Editing a nanobody against ribosomal protein eS6

The target is small ribosomal subunit protein eS6 from Halogranum: MADFKVVVADPDSGNTYQVDVDGQDANRFLGRSIGEEVDGAAVGLDEFTLELTGGSDKAGRPMRKDIAGPNLKEVLLEGGVGYEPSRDGERKRITVRGREVSEETVQINVKALGDGDVATALGEGDAEDEGEDADE

The starting binder is a nanobody: EVQLVESGGGLVQAGGSLRLSCAASGFTFSIQPMYWYRQAPGKEREWVAAIYAGGRTDYADSVKGRFTISRDNSKNTVYLQMNSLKPEDTAVYYCNVLARTSAGSYRRYWGQGTQVTVSS

Co-folded model of the target and the binder:
Amino acid sequence: MADFKVVVADPDSGNTYQVDVDGQDANRFLGRSIGEEVDGAAVGLDEFTLELTGGSDKAGRPMRKDIAGPNLKEVLLEGGVGYEPSRDGERKRITVRGREVSEETVQINVKALGDGDVATALGEGDAEDEGEDADE
Amino acid sequence: EVQLVESGGGLVQAGGSLRLSCAASGFTFSIQPMYWYRQAPGKEREWVAAIYAGGRTDYADSVKGRFTISRDNSKNTVYLQMNSLKPEDTAVYYCNVLARTSAGSYRRYWGQGTQVTVSS
Repeated sequence: MADFKVVVADPDSGNTYQVDVDGQDANRFLGRSIGEEVDGAAVGLDEFTLELTGGSDKAGRPMRKDIAGPNLKEVLLEGGVGYEPSRDGERKRITVRGREVSEETVQINVKALGDGDVATALGEGDAEDEGEDADE
Repeated sequence: EVQLVESGGGLVQAGGSLRLSCAASGFTFSIQPMYWYRQAPGKEREWVAAIYAGGRTDYADSVKGRFTISRDNSKNTVYLQMNSLKPEDTAVYYCNVLARTSAGSYRRYWGQGTQVTVSS
């Protein structure tokens, strides 16, 4: 039922990786909010804990940490994502998604926390040290 | 397509040993970390052991010193040697890989599991 693209950021390398998550693993994200942690086992990265940093829904609306729950809300913004004011003090009502992951979510952004190397845990670590070496 | 098939489970008395095998196909086995998990009745799956492409291994504290993970890249097979088995090791054992799809994302794949039962 729930299917998510989980974008895992490795803060040590600056790289990101996409993991397709469904079924029982996807259920571990339902009901969790931006700022909360999920066991990395949910994406097969058991060495890590994942901190939710953001996400978006089916229509591309971003999730906002300051909005409780999983539902849409109109907010009045002076500036920021999705709104650039034409004058100082001008505000606009825009629709954003709350911070809680739901079945309306499509993408979940997370940061990998742990003592491992995310690339190594995915089987990617070998490419970094061999692919650049030229024999002469 | 990724396929994982576990075998080697069975009934054994406490203190005994078993060796589990997981035959793998559908991905580049030699470069992918491989994992063993287990799930006891009524409990969540828990990680047991990992083996990485370079041969490094890691174990859950509860099995450290008793279990040994190994791999044979020529047979595309990962093994779990389980020694000094205890009743609390009773579970279905699964092998697992997180492998890259053709679209470039990663996906988690599981085998069907093999039952290990340790009698007291």

The site is an acidic surface comprising the target's Tyr17 to Asp20 strand, short helices, and loops around Gly44 and Glu124. The binder's CDR3 loop lies along the strand, while CDR2 faces target Glu47. Numbering runs sequentially along each chain, without an antibody scheme. Every structure and binding verdict here is computed, not measured. Each trial edits the best design so far, called the reference.

Binder Asp58, in CDR2, has no lasting contact with the target. Does D58K push predicted affinity up or down? Up, and the edit is kept. Lys58 just grazes target Glu47, and binder Tyr106 gains contact with target Tyr17. Replacing a negative charge with a positive one probably suits this acidic neighborhood.

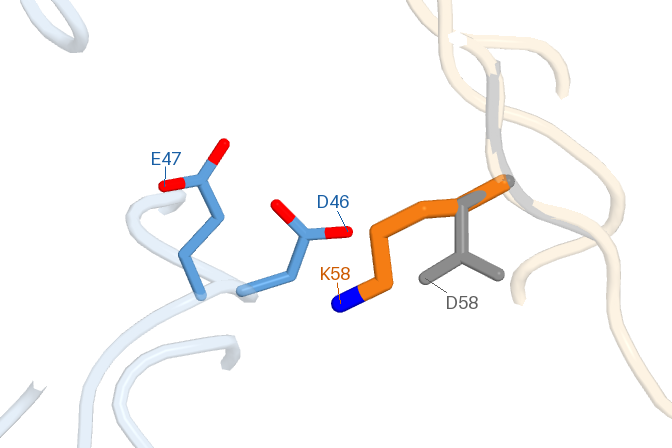
D58K near target Asp46 and Glu47, with the old binder overlaid on the new pose, the old side chain gray, the new one orange and target residues blue. Here and below, any dashes link polar atoms that lie close in one sampled model; the description keeps to bonds found in a majority of the models.

In CDR3, binder Tyr106 pairs its backbone with target Gln18 and Asp20, rests against Tyr17, Val19 and Leu122, and hydrogen-bonds to Glu124. Binder Arg108 forms a salt bridge with target Asp25, bonds to the Ala41 backbone and touches Val43 and Gly44. Is predicted binding enhanced by Y106F/R108K? Yes, greatly, and both edits carry forward. Phe106 gives up Tyr17 and the Glu124 hydrogen bond, Lys108 gives up Val43 and Gly44, and binder Glu44 gains a salt bridge to target Arg28. Phenylalanine may suit its greasy neighbors, but neither edit can be credited alone.

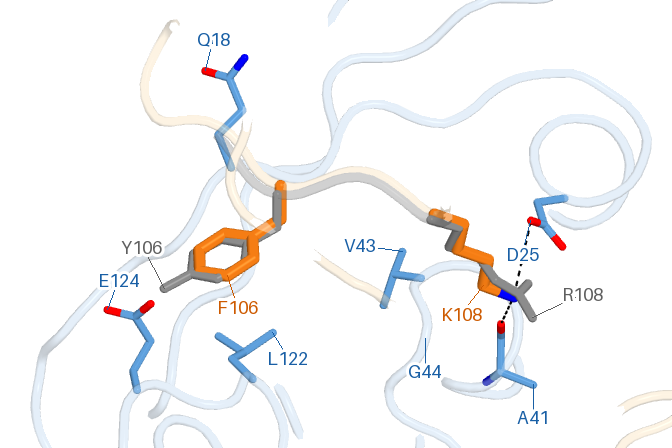
Y106F/R108K with target Gln18, Asp25, Ala41, Leu122 and Glu124.

Binder Lys58 now forms a salt bridge with target Glu47. Is K58Q predicted to be stronger, weaker or unchanged? Much weaker. Gln58 only brushes Glu47, and the bridge to target Arg28 disappears. The positive charge at position 58 seems to matter.

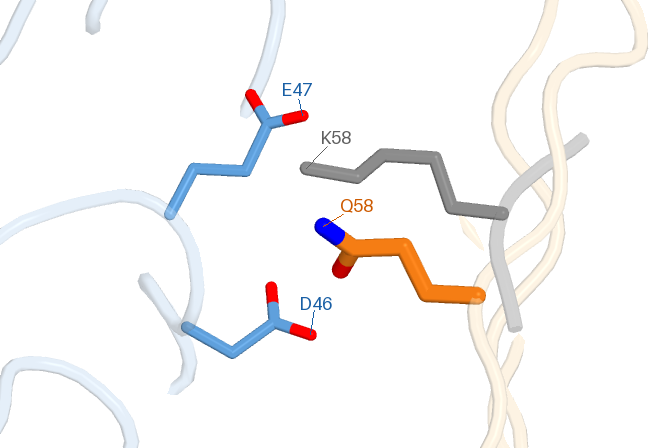
K58Q beside target Asp46 and Glu47.

Binder Arg56 also pairs with target Glu47, alongside Lys58. Should R56K/K58F bind more tightly or more loosely than the reference? Far more loosely, by prediction. Neither new residue holds on to the target, and the Arg28 bridge is lost. Leaving Glu47 without its positive partners is a likely cause.

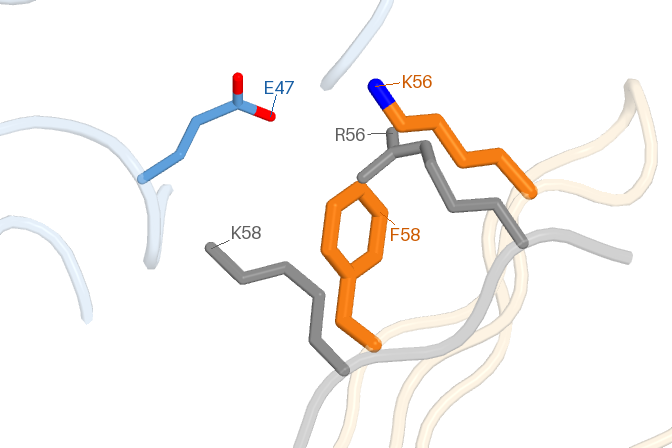
R56K/K58F beside target Glu47.

Binder Tyr35, in CDR1, skims target Gly44, Asp46 and Ala121, while Ser105, in CDR3, touches target Gln18 and hydrogen-bonds to Asp20. How does Y35T/S105Q fare? Worse, in the model. Thr35 makes no lasting contact, and Gln105 meets Gln18 and Asp20 without the hydrogen bond. Either loss could be responsible.

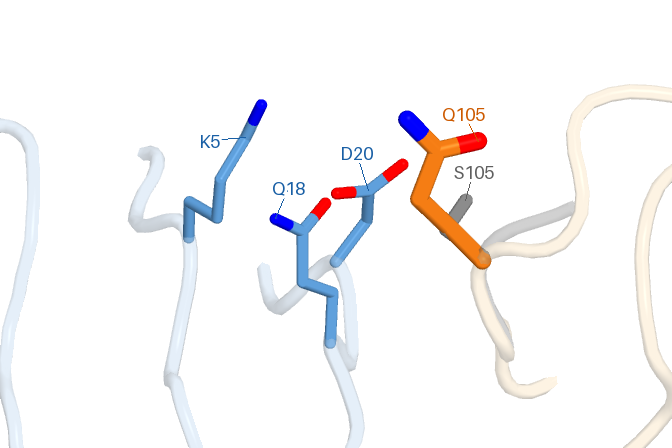
S105Q with target Lys5, Gln18 and Asp20.

In CDR2, binder Tyr52 lightly touches target Glu47, the partner of binder Arg56. Might Y52K/R56K bind more poorly? Yes, poorer binding is expected. Lys52 picks up a salt bridge to Glu47, but Lys56 loses contact. Apparently the new bridge does not make up for the tyrosine and arginine.

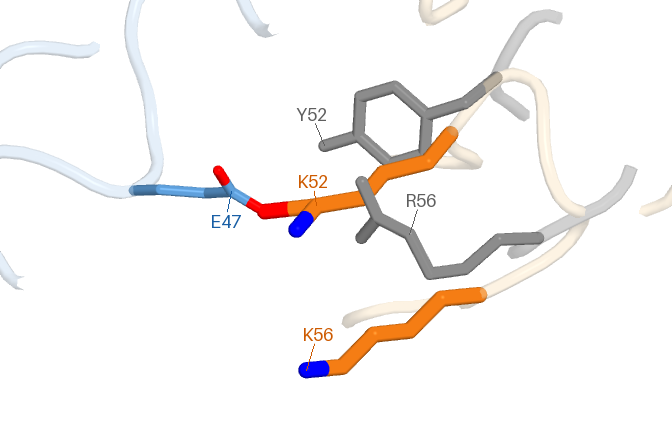
Y52K/R56K beside target Glu47.

Binder Phe106 lies against target Val19, Leu122 and Glu124, and binder Arg107 forms a salt bridge with target Asp22. Which way does F106H/R107Y move computed affinity? Sharply down. His106 keeps the backbone pairing and adds hydrogen bonds to Gln18 and Glu124. Tyr107 touches Asp20 and hydrogen-bonds to Asp22, but the Asp22 and Arg28 bridges are gone. The added bonds probably cannot repay the lost charge and a more polar ring at 106.

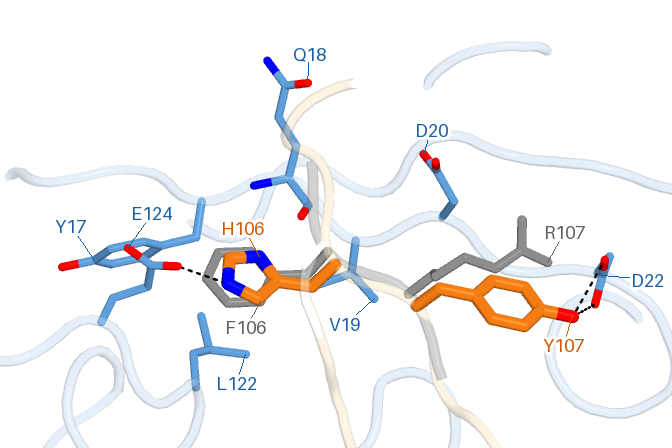
F106H/R107Y with the target's Tyr17 to Asp20 strand, Asp22, Leu122 and Glu124.

Binder Leu98, early in CDR3, sits against target Gly44. Does L98H enhance modelled binding? No, it greatly diminishes it. His98 touches both Val43 and Gly44, so lost contact is not the explanation. A polar ring may be a poor match for this nonpolar spot.

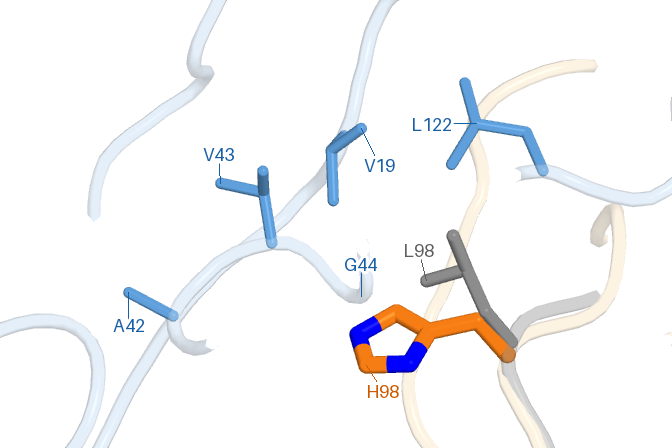
L98H among target Val19, Ala42, Val43, Gly44 and Leu122.

Binder Ser105 touches target Gln18 and hydrogen-bonds to Asp20. Does S105P make a stronger binder, a weaker one, or no difference? A much weaker one, as computed. Pro105 touches both residues without that bond, and the Arg28 bridge goes, although binder Tyr35 gains a bond to the target's Gly44 backbone. Losing the hydroxyl probably hurts, and proline may also strain the loop.

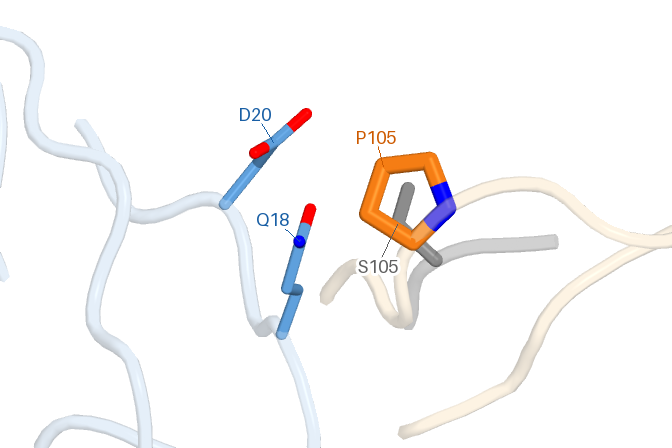
S105P with target Gln18 and Asp20.

Binder Leu98 meets target Gly44, while binder Arg107 and Lys108 pair with target Asp22 and Asp25. Is L98R/R107E/K108R predicted to bind more tightly or more loosely? Far more loosely. The model cannot place the binder reliably, so its contacts are unknown. A charge at nonpolar position 98 and an acid facing Asp22 are both plausible culprits.

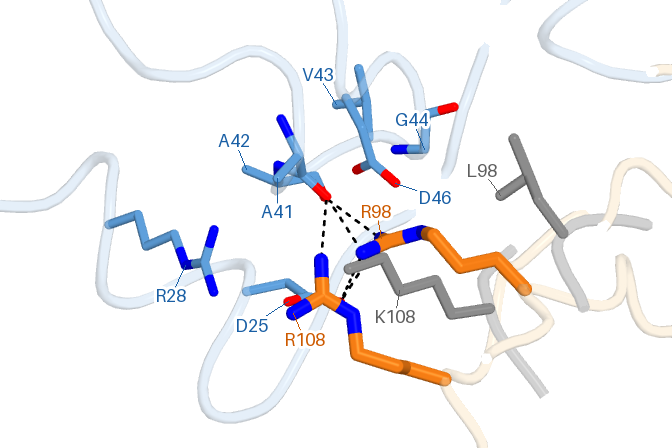
L98R/K108R with target Asp25, Arg28, Ala41 to Gly44, and Asp46.

Binder Ile31, in CDR1, grazes target Gly123, and binder Leu98 still rests on target Gly44. How does I31T/L98V compare with the reference? It is predicted to fare better, and becomes the new reference. Thr31 and Val98 make the same contacts as their predecessors, leaving the gain unexplained.

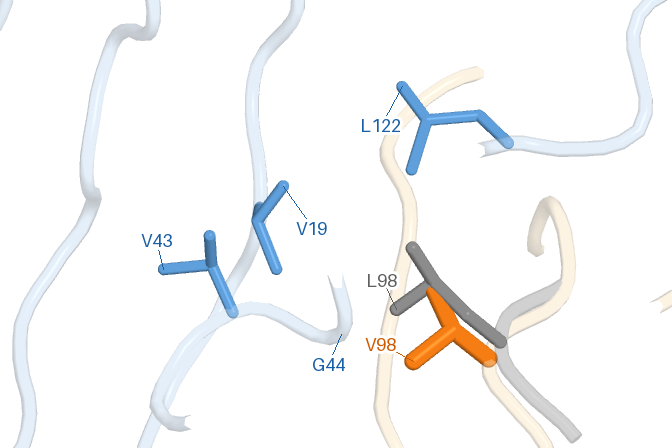
L98V among target Val19, Val43, Gly44 and Leu122.

Binder Lys108 holds target Asp25 and the Ala41 backbone. Might K108R alone weaken binding? Yes, weaker binding is expected. Arg108 keeps those contacts, but the binder shifts and its framework Arg45 loses a backbone hydrogen bond to target Gln24. The bulkier side chain may fit less easily in this version of the binder.

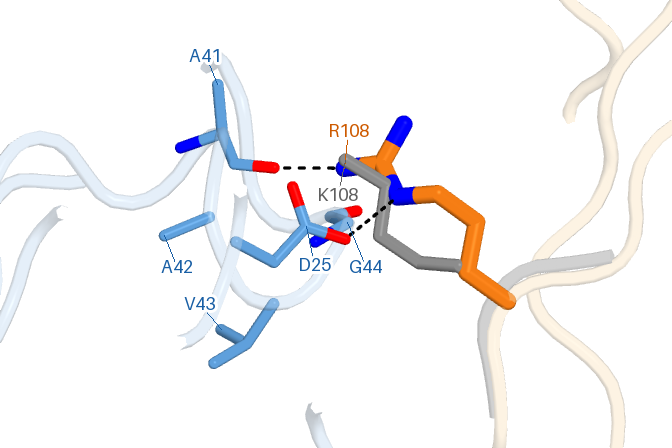
K108R with target Asp25 and Ala41 to Gly44.

Binder Gln32, in CDR1, bonds to the target's Leu122 backbone. Binder Lys58 now only skims target Asp46 and Glu47, and binder Ser105 bonds to target Asp20. Does Q32N/K58E/S105G raise or lower predicted affinity? It lowers it steeply. Asn32 and Gly105 lose those hydrogen bonds and keep only glancing contacts, while Glu58 makes no lasting contact. Shorter side chains and charge repulsion could all contribute, despite a new contact between binder Thr31 and target Ala127.

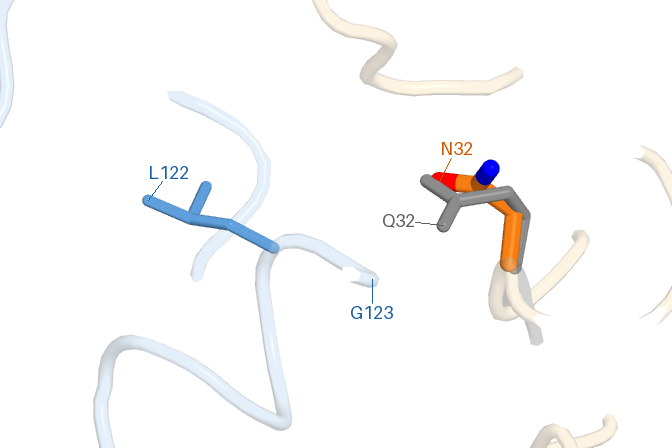
Q32N beside target Leu122 and Gly123.

Binder Ser102, in CDR3, has no regular partner on the target. Is computed binding enhanced by S102E? No, it is essentially unaltered, and the reference stays. Binder Pro33 gains contact with target Ala121, but Glu102 stays clear of the target, which is probably why its charge is tolerated.

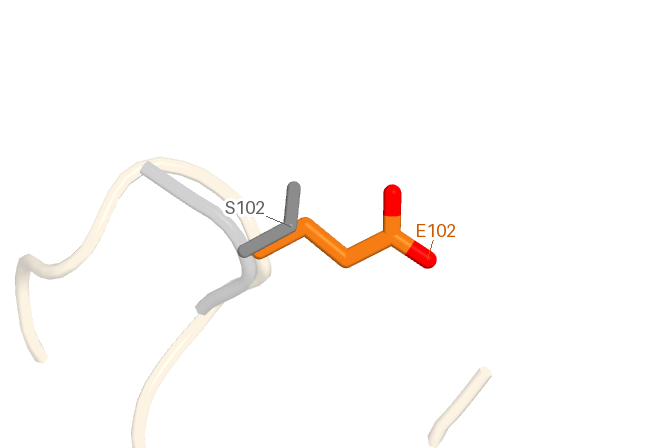
S102E, with no target residue close enough to draw.

Binder Ala103, also in CDR3, is likewise unengaged, while Lys108 holds target Asp25 and Ala41. Where does A103S/K108R belong: stronger, weaker or unchanged? Weaker, by prediction. Ser103 finds no partner and Arg108 keeps the lysine's contacts. The binder shifts, separating its Tyr35 from target Asp46 and its Val98 from target Gly44. The resemblance to K108R alone points to the arginine.

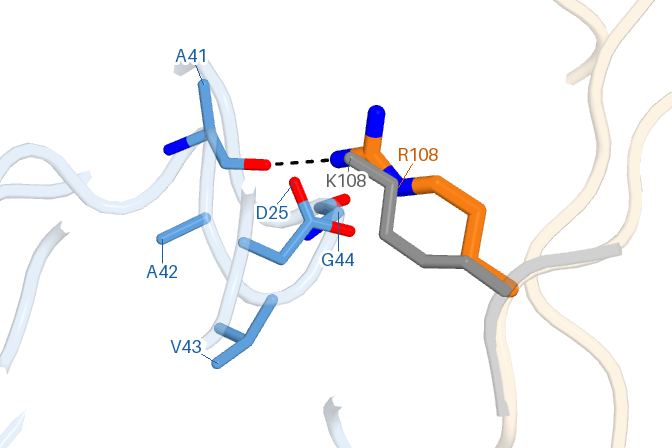
K108R, from A103S/K108R, with target Asp25 and Ala41 to Gly44.

Binder Pro33, in CDR1, brushes target Ala121, with binder Ala103 and Lys108 as just described. Should P33I/A103S/K108R bind more tightly or more loosely than the reference? More tightly, the model predicts, and all three edits are kept. Ile33 lightly contacts target Gly44, Asp46 and Ala121, Ser103 stays free, and Arg108 bonds to Asp25 and Ala41. Binder Tyr35 trades packing against Asp46 for a hydrogen bond to the Gly44 backbone. Only P33I separates this trial from the previous one, so it earns the credit in this setting, perhaps by helping CDR1 settle against the target.

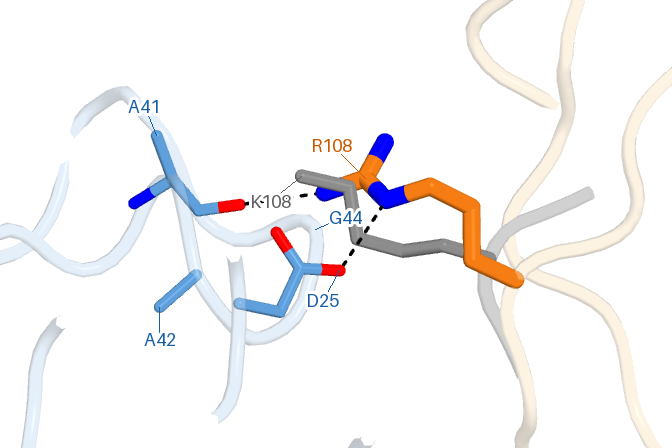
K108R, from P33I/A103S/K108R, with target Asp25, Ala41, Ala42 and Gly44.

That design is the best overall, predicted to bind far better than the start, with a confidently modelled interface. It carries I31T/P33I/D58K/L98V/A103S/Y106F, with position 108 back at its original arginine.

Its sequence is: EVQLVESGGGLVQAGGSLRLSCAASGFTFSTQIMYWYRQAPGKEREWVAAIYAGGRTKYADSVKGRFTISRDNSKNTVYLQMNSLKPEDTAVYYCNVVARTSSGSFRRYWGQGTQVTVSS

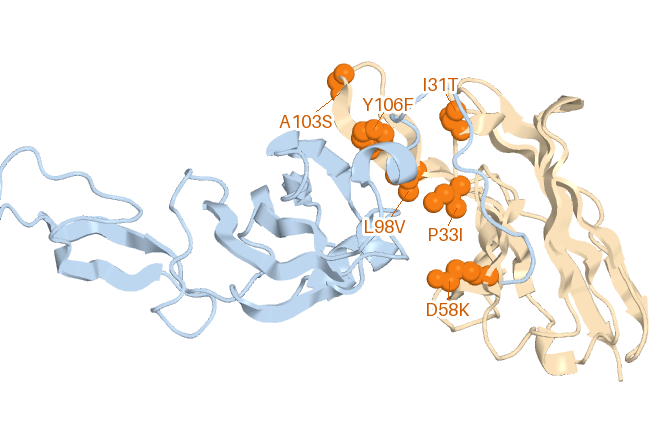
The final complex, with the target pale blue, the binder pale orange and side chains that differ from the start as orange spheres.

The predictions favor a CDR3 that pairs with the target's strand, with binder Phe106 against target Val19 and Leu122, and binder Ser105 bonding to target Asp20. Around it they favor positive charges facing acids: binder Arg56 and Lys58 toward target Glu47, and binder Arg100, Arg107 and position 108 toward target Glu124, Asp22 and Asp25, respectively. At 108, lysine is preferred when position 33 is proline; alongside Ile33, only arginine is tested.

Near target Gly44, they favor aliphatic side chains such as binder Val98 and Ile33. Binder Gln32, Tyr35 and Tyr52 add hydrogen bonds to target Leu122, Gly44 and Asp46. The clearest things to avoid are histidine at 98, proline at 105 and loss of the positive charge at 58. Combined edits also argue, less directly, against replacing Arg56, Phe106 or Arg107, or shortening Gln32 or Tyr35.